Client: Which surface of the bacterial cell division protein ZapA does this nanobody cover?

The target sequence is: MSDAQPISVSILDKEYKVACPVGEQTALLASAEYLDSKMREVRDSGKIIGSERVAVITALNITNDLLNANQTDNGISQDLTPRLKNLESKIIQVLEDARQLEN

The starting nanobody is: QVKLQESGGGLVQPGESLTLSCAVSVRNGYVAVMGWYRQAPGKQREMVASISRRGTTVYLDSVKGRFTVSRDNTKNTVKLQMNSLKPEDTAIYYCNAVVIRYGRGSNYWGQGTQVTVSS

Backbone model:
């Protein structure tokens, strides 16, 4: 019997078909909802134009949150907010420079 | 605190129908996915149906066409319409919710409601 099947997820109103092992469908749906919510936050900030740039910035924010969560496994956490904002600014600049070169 | 309240189980004859309902109370955050799992004696718990906030559904193959999951995002209520019930559907059915709070997702489970389809 098949233990994996494609399911459709919606992110920024675009459908993606993703192969999903049996037992992981609920987690995949939850990940899609979380990603969609985070991408809408970045897009709605008004600072990022273009779905690719929104996705890259969103992925960086999520990665930083993941790395910060791992660093707090013993209850010791550093405030990463200033570092995140600095990194965000650098990435926005790189993406804007690349956009201008494409024209 | 997240609370889940299930209802609707019972004893039925093969071919009959039941509707399970579950209300999820969430103070901070949102319910990304709601659904139903079941566990029969001596078996592993399995996903029966899940539905995302945007209405995407996934079903266990053996219940497709017989079971329908739906949710009301205003009330955070999920329902499972179970038609054409078979003895094989006998199990404890658990409401499940994945709640997103403070940038993290966590699973929450109801207490379970027994569904028995006489053999």
């Amino acid at each position: 019997m098949s233990d994996a099947q494609p399911i459709s997820v919606s992110i920024l109103d675009k459908e993606y078909k993703v192969a999903c092992p049996v037992g992981e469908q609920t987690a995949l749906l939850a990940s899609a909802e979380y990603l969609d919510s985070k991408m809408r936050e970045v897009r709605d900030s008004g600072k990022i134009i273009g779905s690719e740039r929104v996705a890259v910035i969103t992925a960086l924010n999520i990665t930083n949150d993941l790395l910060n969560a791992n660093q707090t496994d013993n209850g010791i956490s550093q405030d990463l907010t200033p570092r995140l904002k600095n990194l965000e600014s650098k990435i926005i600049q790189v993406l804007e420079d690349a956009r201008q070169l494409e024209n | 605190q997240v609370k889940l309240q299930e209802s609707g189980g019972g004893l039925v004859q093969p071919g009959e129908s039941l509707t399970l309902s579950c209300a999820v109370s969430v103070r901070n955050g949102y319910v990304a996915v709601m659904g139903w799992y079941r566990q029969a004696p001596g078996k592993q718990r399995e996903m029966v149906a899940s539905i995302s906030r945007r209405g995407t559904t996934v079903y266990l193959d053996s219940v497709k066409g017989r079971f329908t999951v739906s949710r009301d995002n205003t009330k955070n209520t999920v329902k499972l319409q179970m038609n054409s019930l078979k003895p094989e559907d006998t199990a404890i059915y658990y409401c499940n919710a994945v709640v997103i709070r403070y940038g993290r997702g966590s699973n929450y489970w109801g207490q379970g409601t027994q569904v028995t389809v006489s053999s």

Consultant: It covers one face of a target helix, from Gln25 to Ser37, and reaches the neighbouring strand at Ile7. Residues are numbered sequentially along each chain, without an antibody numbering scheme. Every structure and binding outcome here is a prediction, with no measurement behind it.

Client: What does the CDR2 substitution S52K do?

Consultant: Predicted affinity is much lower. The binder's Ser52 hydrogen-bonds to target Glu33 and rests against it, whereas the lysine version has no reliable pose. A positive charge looks suitable beside glutamate, but lysine is probably too long for this space.

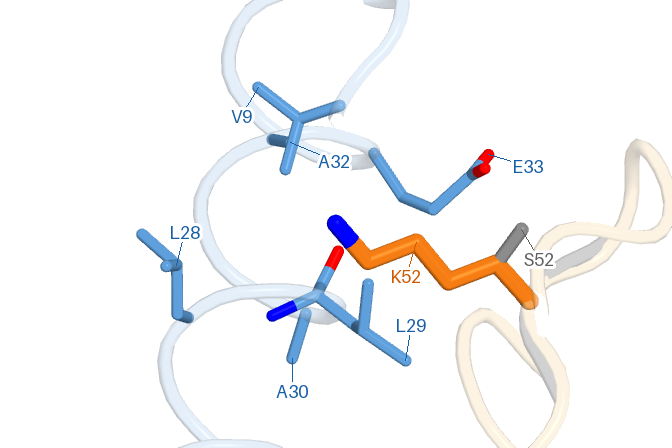
S52K is overlaid on the earlier pose near target Leu29 and Glu33, with the old side chain gray, the new one orange and target residues blue. The close-ups each come from a single predicted structure, whose polar contacts are dashed; some don't hold up in repeat predictions, and the text doesn't count them.

Client: And T56W, also in CDR2?

Consultant: It leaves predicted affinity about the same. Thr56 lies against target Leu29. In a shifted pose, tryptophan instead touches target Ser8, Ser10 and Glu15 and hydrogen-bonds to Ser10. The exchange appears to be even, and the parent sequence stays.

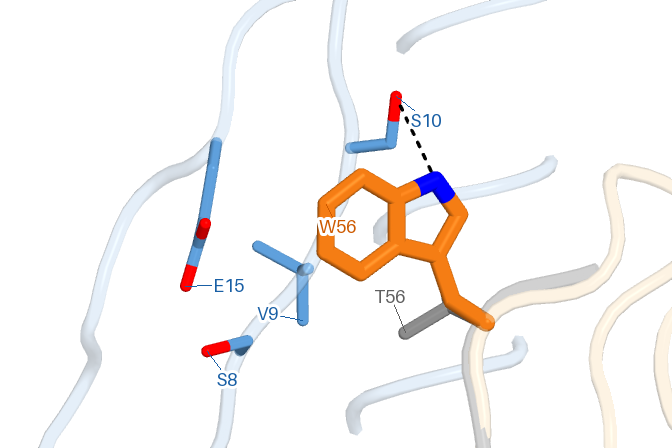
T56W is shown in the new pose with target Ser8, Val9, Ser10 and Glu15.

Client: What about V98L in CDR3?

Consultant: Predicted affinity is lower. Val98 sits against target Ala30, and with leucine the complex cannot be placed with confidence. Alanine allows a close approach to the helix, so even one extra carbon may crowd it.

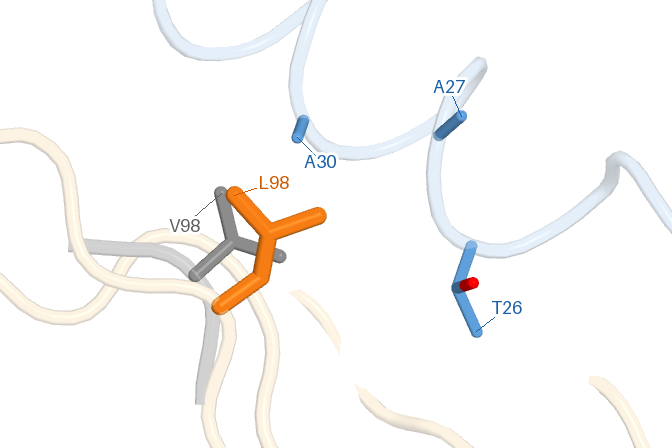
V98L is shown with target Thr26, Ala27 and Ala30.

Client: How does V33D/S50L/T56E fare, across CDR1 and CDR2?

Consultant: Its predicted affinity is far lower, and no dependable pose emerges. In the parent sequence, Val33 covers target Thr26, Leu29 and Ala30, Ser50 hydrogen-bonds to Thr26, and Thr56 touches Leu29. Putting acids against a largely nonpolar patch and removing a hydroxyl could all hurt, but their effects cannot be separated.

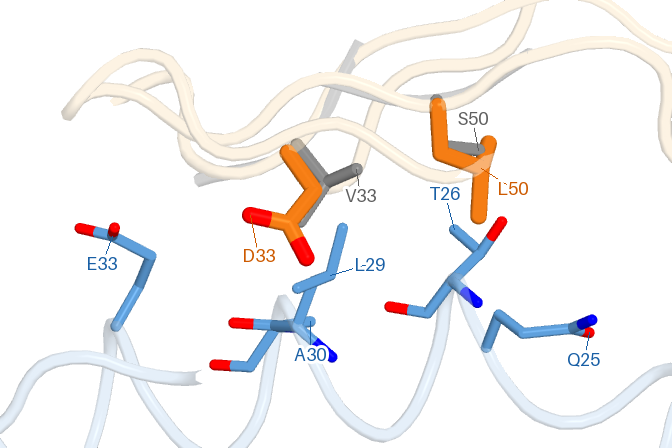
V33D and S50L are overlaid on the earlier pose near target Thr26, Leu29 and Ala30.

Client: What happens with G103S in CDR3?

Consultant: Predicted affinity hardly changes. Gly103 uses its backbone to hydrogen-bond to target Tyr34; serine also bonds to that tyrosine and adds some packing. A small side chain seems to fit without benefit, so glycine stays.

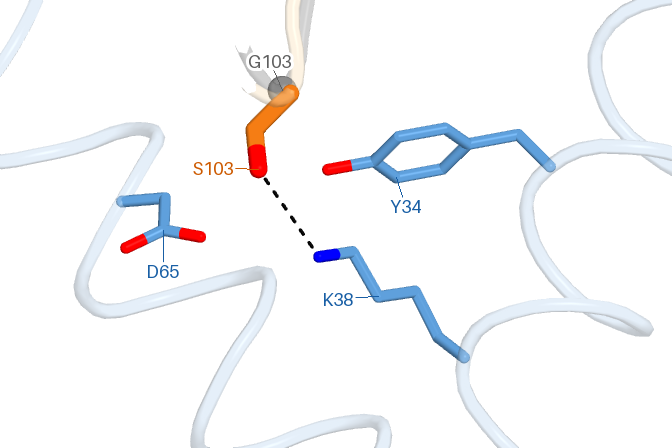
G103S is shown with target Tyr34, Lys38 and Asp65.

Client: What does Y30W do in CDR1?

Consultant: It gives higher predicted affinity. Tyr30 only grazes target Glu33, Tyr34 and Ser37, while tryptophan settles against all three as the pose shifts. Its broader ring probably covers this stretch of helix better. This candidate becomes the parent sequence.

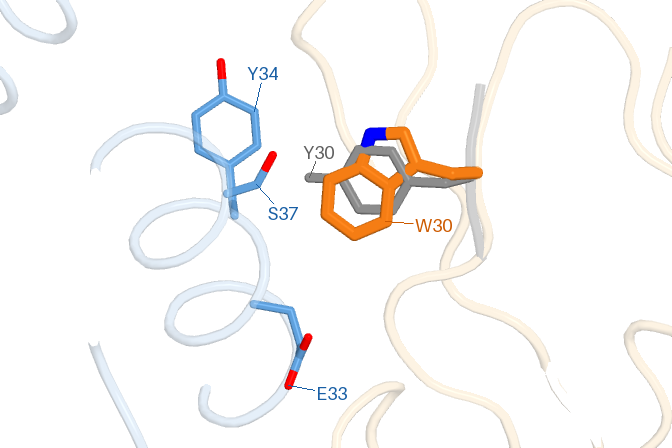
Y30W is shown in the new pose with target Glu33, Tyr34 and Ser37.

Client: With Trp30 in place, what about T56N?

Consultant: Predicted affinity is higher. The pose moves, and threonine's contact with target Leu29 gives way to asparagine packing against Ser8 and Val9. Asn56 hydrogen-bonds to the backbone of target Ser8 and Ser10, and also to the side chains of Ser10 and Glu15. An amide both donates and accepts hydrogen bonds, which suits an exposed strand edge. That apparently outweighs the binder's Arg54 losing a hydrogen bond to Ser10 and a salt bridge to Asp13. Asn56 joins the parent sequence.

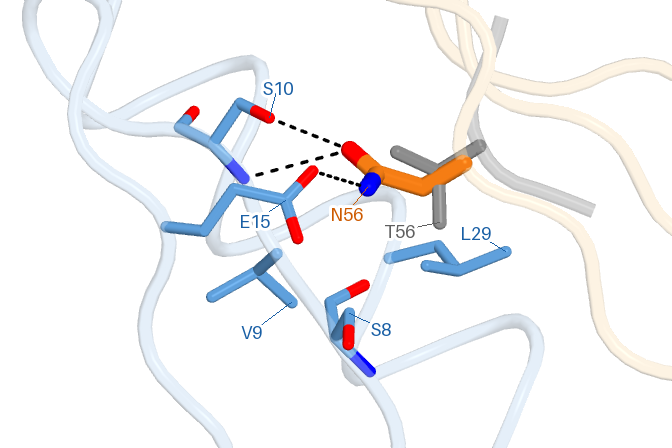
T56N is shown with target Ser8, Val9, Ser10, Glu15 and Leu29.

Client: And S52M/I100L/R104I, spanning CDR2 and CDR3?

Consultant: Predicted affinity is much lower, with no trustworthy pose. In the parent sequence, Ser52 bonds to target Glu33, Ile100 rests on Tyr34, and Arg104 just brushes Ala69. A long side chain at 52 is a suspect, given the lysine result, but either CDR3 substitution could contribute.

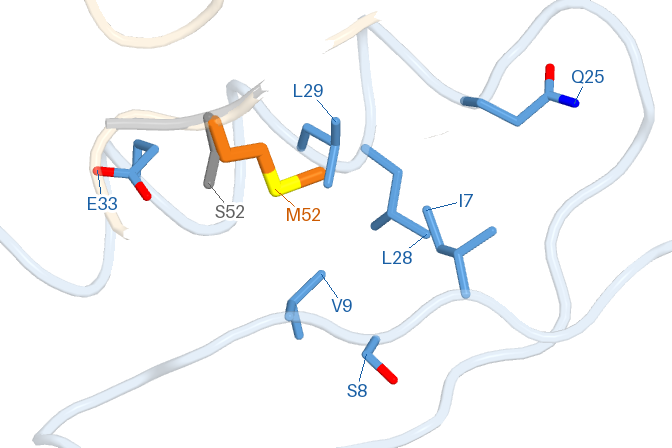
S52M is overlaid on the earlier pose near target Val9, Leu29 and Glu33.

Client: How about A32H/R54Y/I100W, one in each CDR?

Consultant: This candidate is far lower in predicted affinity and has no convincing pose. The parent's Ala32 touches target Glu33, and Ile100 touches Tyr34. Arg54 lies against Ser10 and Glu33, makes a backbone hydrogen bond to Glu33, and pairs with Asp36 near the like-charged Arg40. Three new rings may overcrowd the helix face, though none can be singled out.

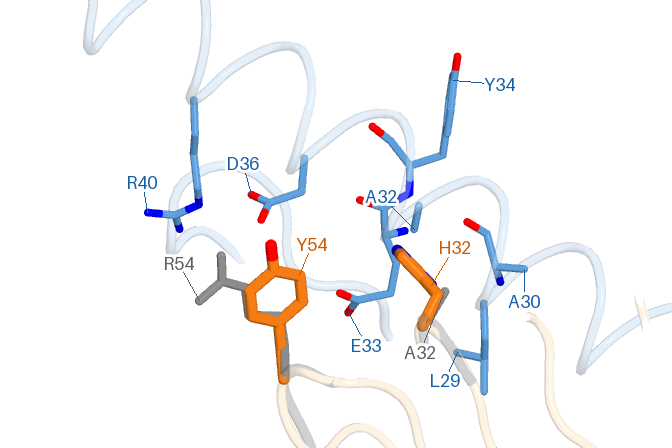
R54Y and A32H are overlaid on the earlier pose near target Glu33, Asp36 and Arg40.

Client: What does S52Y do alone?

Consultant: Predicted affinity ends up much lower. Serine's hydrogen bond and packing at target Glu33 give way to a complex that cannot be reliably modelled. Tyrosine retains a hydroxyl but carries it on a large ring, which again suggests limited room.

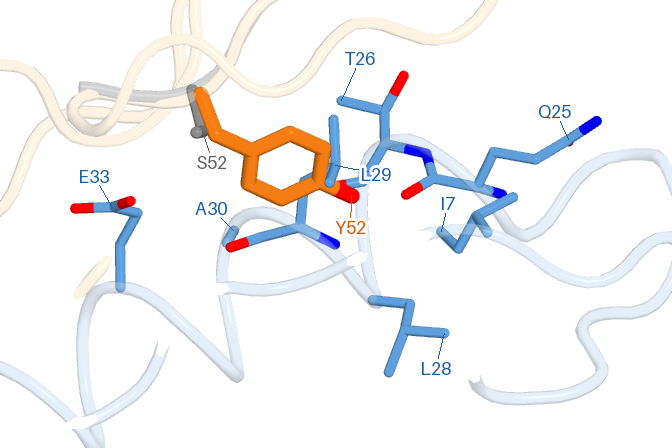
S52Y is overlaid on the earlier pose near target Leu29, Ala30 and Glu33.

Client: What about W30T/R53N/N56A?

Consultant: Together they give far lower predicted affinity. Thr30 loses tryptophan's hold on target Glu33 and Ser37. In CDR2, Asn53 touches Glu33 without arginine's salt bridge, and Ala56 gives up the strand hydrogen bonds and merely skims Leu29. The binder's Gly103 also loses its bond to Tyr34. New salt bridges, from binder Arg54 to Glu33 and Arg104 to Asp73, evidently do not compensate. Undoing both earlier gains is a plausible cause, though neither is isolated.

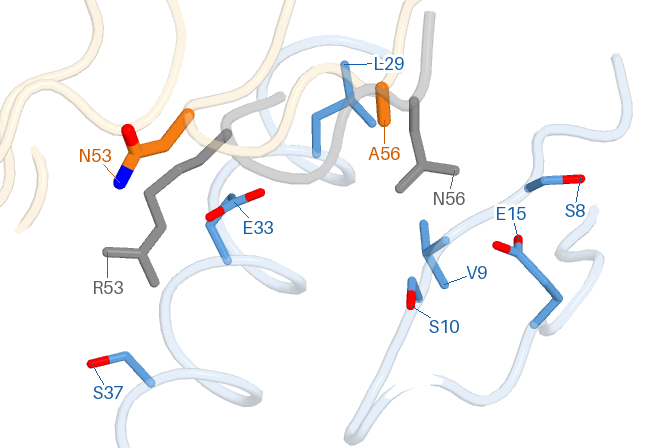
N56A and R53N are shown with target Ser8, Ser10, Leu29 and Glu33.

Client: And S52D?

Consultant: Predicted affinity is essentially unchanged. Aspartate still packs against target Glu33, but a like charge replaces serine's hydrogen bond. Its neighbours adjust: binder Arg53 gains packing and a backbone bond to Glu33, while Arg54 trades those same contacts for a salt bridge. Asn56 loses its bond to target Ser8. The arginines may offset the repulsion, and size seems to matter more than charge here. Serine stays.

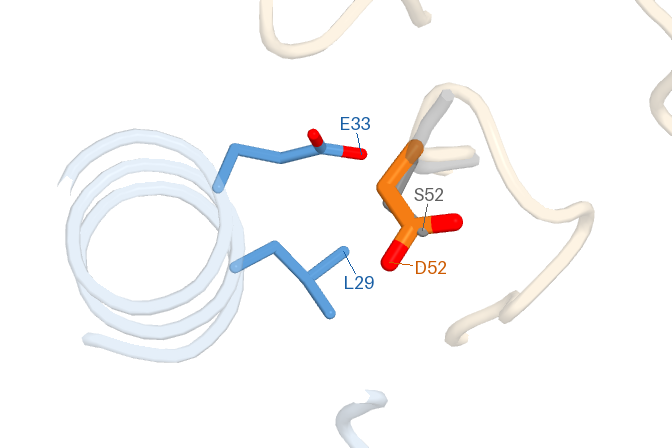
S52D is shown with target Leu29 and Glu33.

Client: What happens with A32R in CDR1?

Consultant: Predicted affinity is much lower. The binder's Ala32 fits against target Glu33, and arginine leaves no well-defined pose. A salt bridge might seem available, but the space probably holds little more than a methyl group.

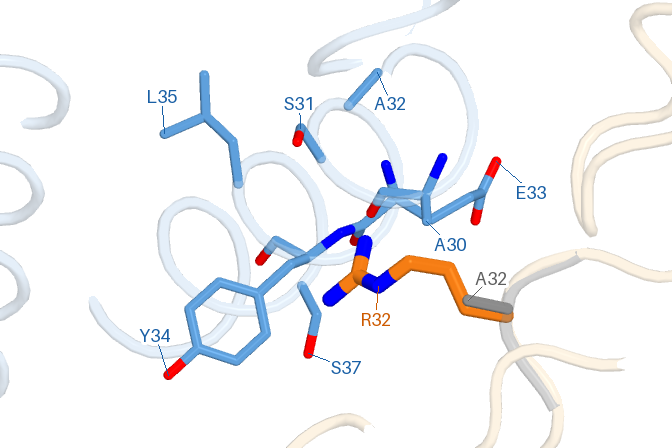
A32R is overlaid on the earlier pose near target Ala30, Glu33 and Tyr34.

Client: How does W30H compare?

Consultant: It has lower predicted affinity. Trp30 lies against target Glu33 and Ser37, whereas histidine keeps no steady contact, perhaps because its smaller ring falls short. A hydrogen bond from binder Asp61 to target Gln5 also disappears.

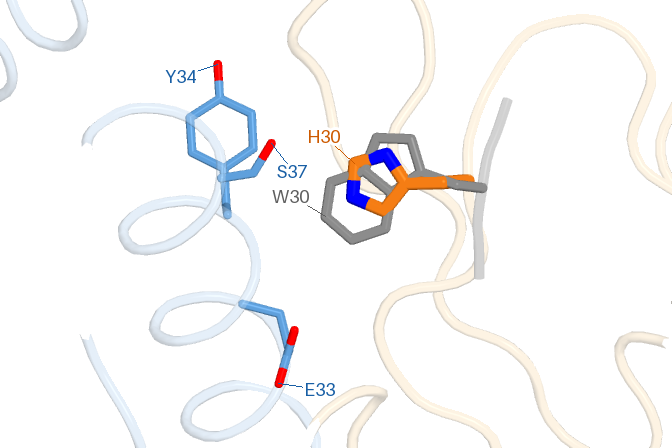
W30H is shown with target Glu33, Tyr34 and Ser37.

Client: And W30R/S52D/G103K?

Consultant: Predicted affinity is lower for this combination. Arg30 touches target Glu33 and forms a salt bridge with it, but lacks tryptophan's contact with Ser37. Asp52 moves from Glu33 to Leu29, and Lys103 swaps the bond to Tyr34 for packing and a salt bridge at Asp65. Elsewhere in the binder, Arg104 pairs with target Asp73, Arg54 loses its backbone bond and packing at Glu33, and Asn56 loses its bond to Ser8. Since S52D alone is neutral, the other two or their combination probably account for the loss, despite the extra charge pairs.

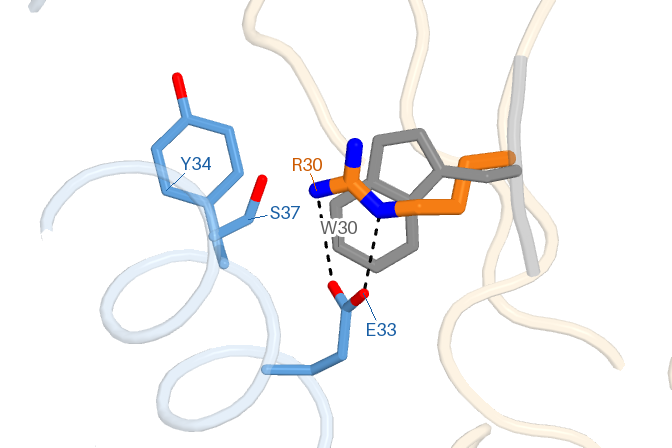
W30R is shown with target Glu33, Tyr34 and Ser37.

Client: What about R53K/R54A/S106T, in CDR2 and CDR3?

Consultant: Predicted affinity is higher, and this becomes the parent sequence. In a shifted pose, Lys53 replaces arginine's salt bridge to target Glu33 with packing and a backbone hydrogen bond. Ala54 keeps its own backbone bond to Glu33, shedding arginine's packing, its salt bridge to Asp36 and its closeness to Arg40. Position 106 makes no steady contact either way. Binder Ser52 gains contact with target Leu29, while Gly103 loses its bond to Tyr34. Relief of repulsion from Arg40 or a closer fit of the loop could explain the gain, but no single substitution can take the credit.

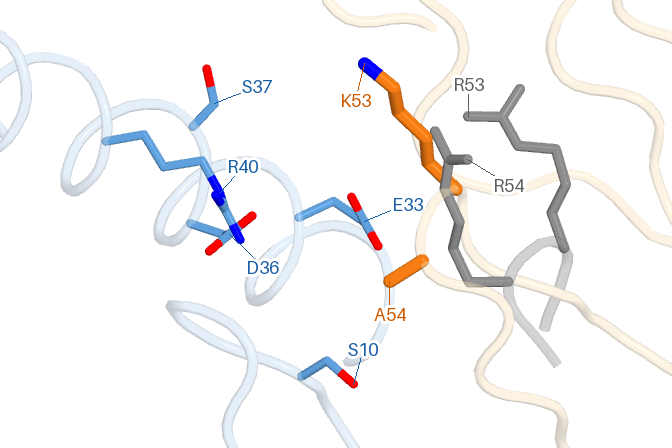
R54A and R53K are shown with target Ser10, Glu33, Asp36, Ser37 and Arg40.

Client: From there, what does A54L/N107L/Y108H do?

Consultant: It makes predicted affinity far lower. Leu54 keeps the backbone bond to target Glu33 and adds packing against Ser10, Glu33 and Asp36. However, the pose shifts, and binder Ser52, Lys53 and Asn56 lose their packing on Leu29, Glu33 and Ser8, respectively. Positions 107 and 108, in CDR3, have no steady target contact before or after. Leucine may displace CDR2, or the other two may alter CDR3's shape; the contacts do not settle it.

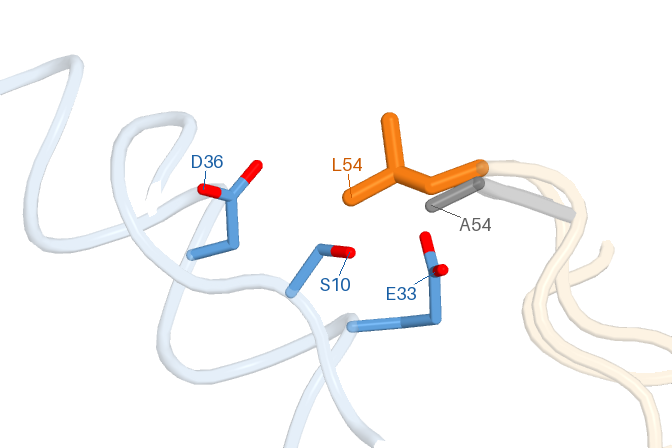
A54L is shown with target Ser10, Glu33 and Asp36.

Client: And A32Y?

Consultant: Much lower predicted affinity results. The binder's Ala32 now nestles against target Ala30 and Glu33, and tyrosine yields no credible pose. As with arginine, bulk is the likely problem.

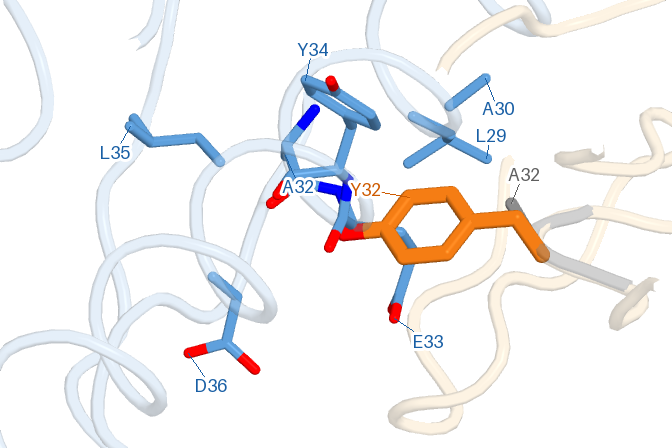
A32Y is overlaid on the earlier pose near target Leu29, Ala30, Glu33 and Tyr34.

Client: Which design is best overall?

Consultant: The one carrying Y30W/R53K/R54A/T56N/S106T. Its predicted affinity is far higher than the starting nanobody's, although confidence in its modelled interface is only moderate.

Its sequence is: QVKLQESGGGLVQPGESLTLSCAVSVRNGWVAVMGWYRQAPGKQREMVASISKAGNTVYLDSVKGRFTVSRDNTKNTVKLQMNSLKPEDTAIYYCNAVVIRYGRGTNYWGQGTQVTVSS

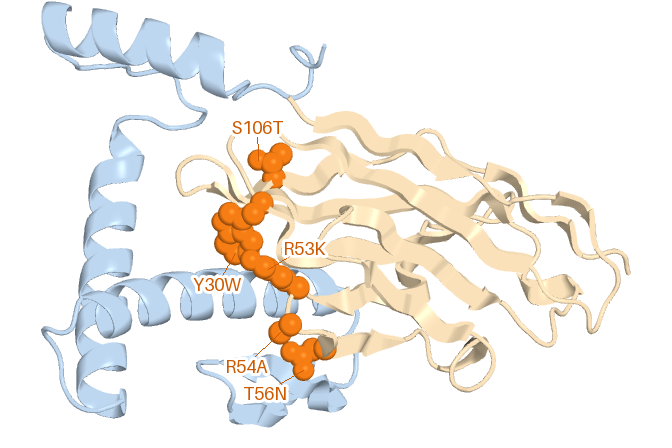
The whole final complex is shown with the target pale blue, the binder pale orange and the side chains that differ from the start as orange spheres.

Client: So what does this target want from a binder?

Consultant: The predictions favor a close, mostly nonpolar fit along the helix. Binder Val33, Val58 and Val98 cover the patch around target Leu29 and Ala30, with Met47 on Gln25 and Ile100 on Tyr34. The hydroxyls of binder Tyr37 and Ser50 bond to target Thr26. Most of these positions are not varied alone, so their roles rest on the modelled contacts.

Around target Glu33, the predictions favor a broad tryptophan ring at binder position 30, small side chains at 32 and 52, and backbone hydrogen bonds from 53 and 54, where lysine and alanine do well in combination. At 56, they favor asparagine bonding to the strand at target Ser8 and Ser10.

They argue against bulk at binder positions 32 and 52, leucine at 98, and shrinking Trp30. They also give little support to adding charges simply to pair with the target's acids, since candidates with extra salt bridges can still be lower in predicted affinity.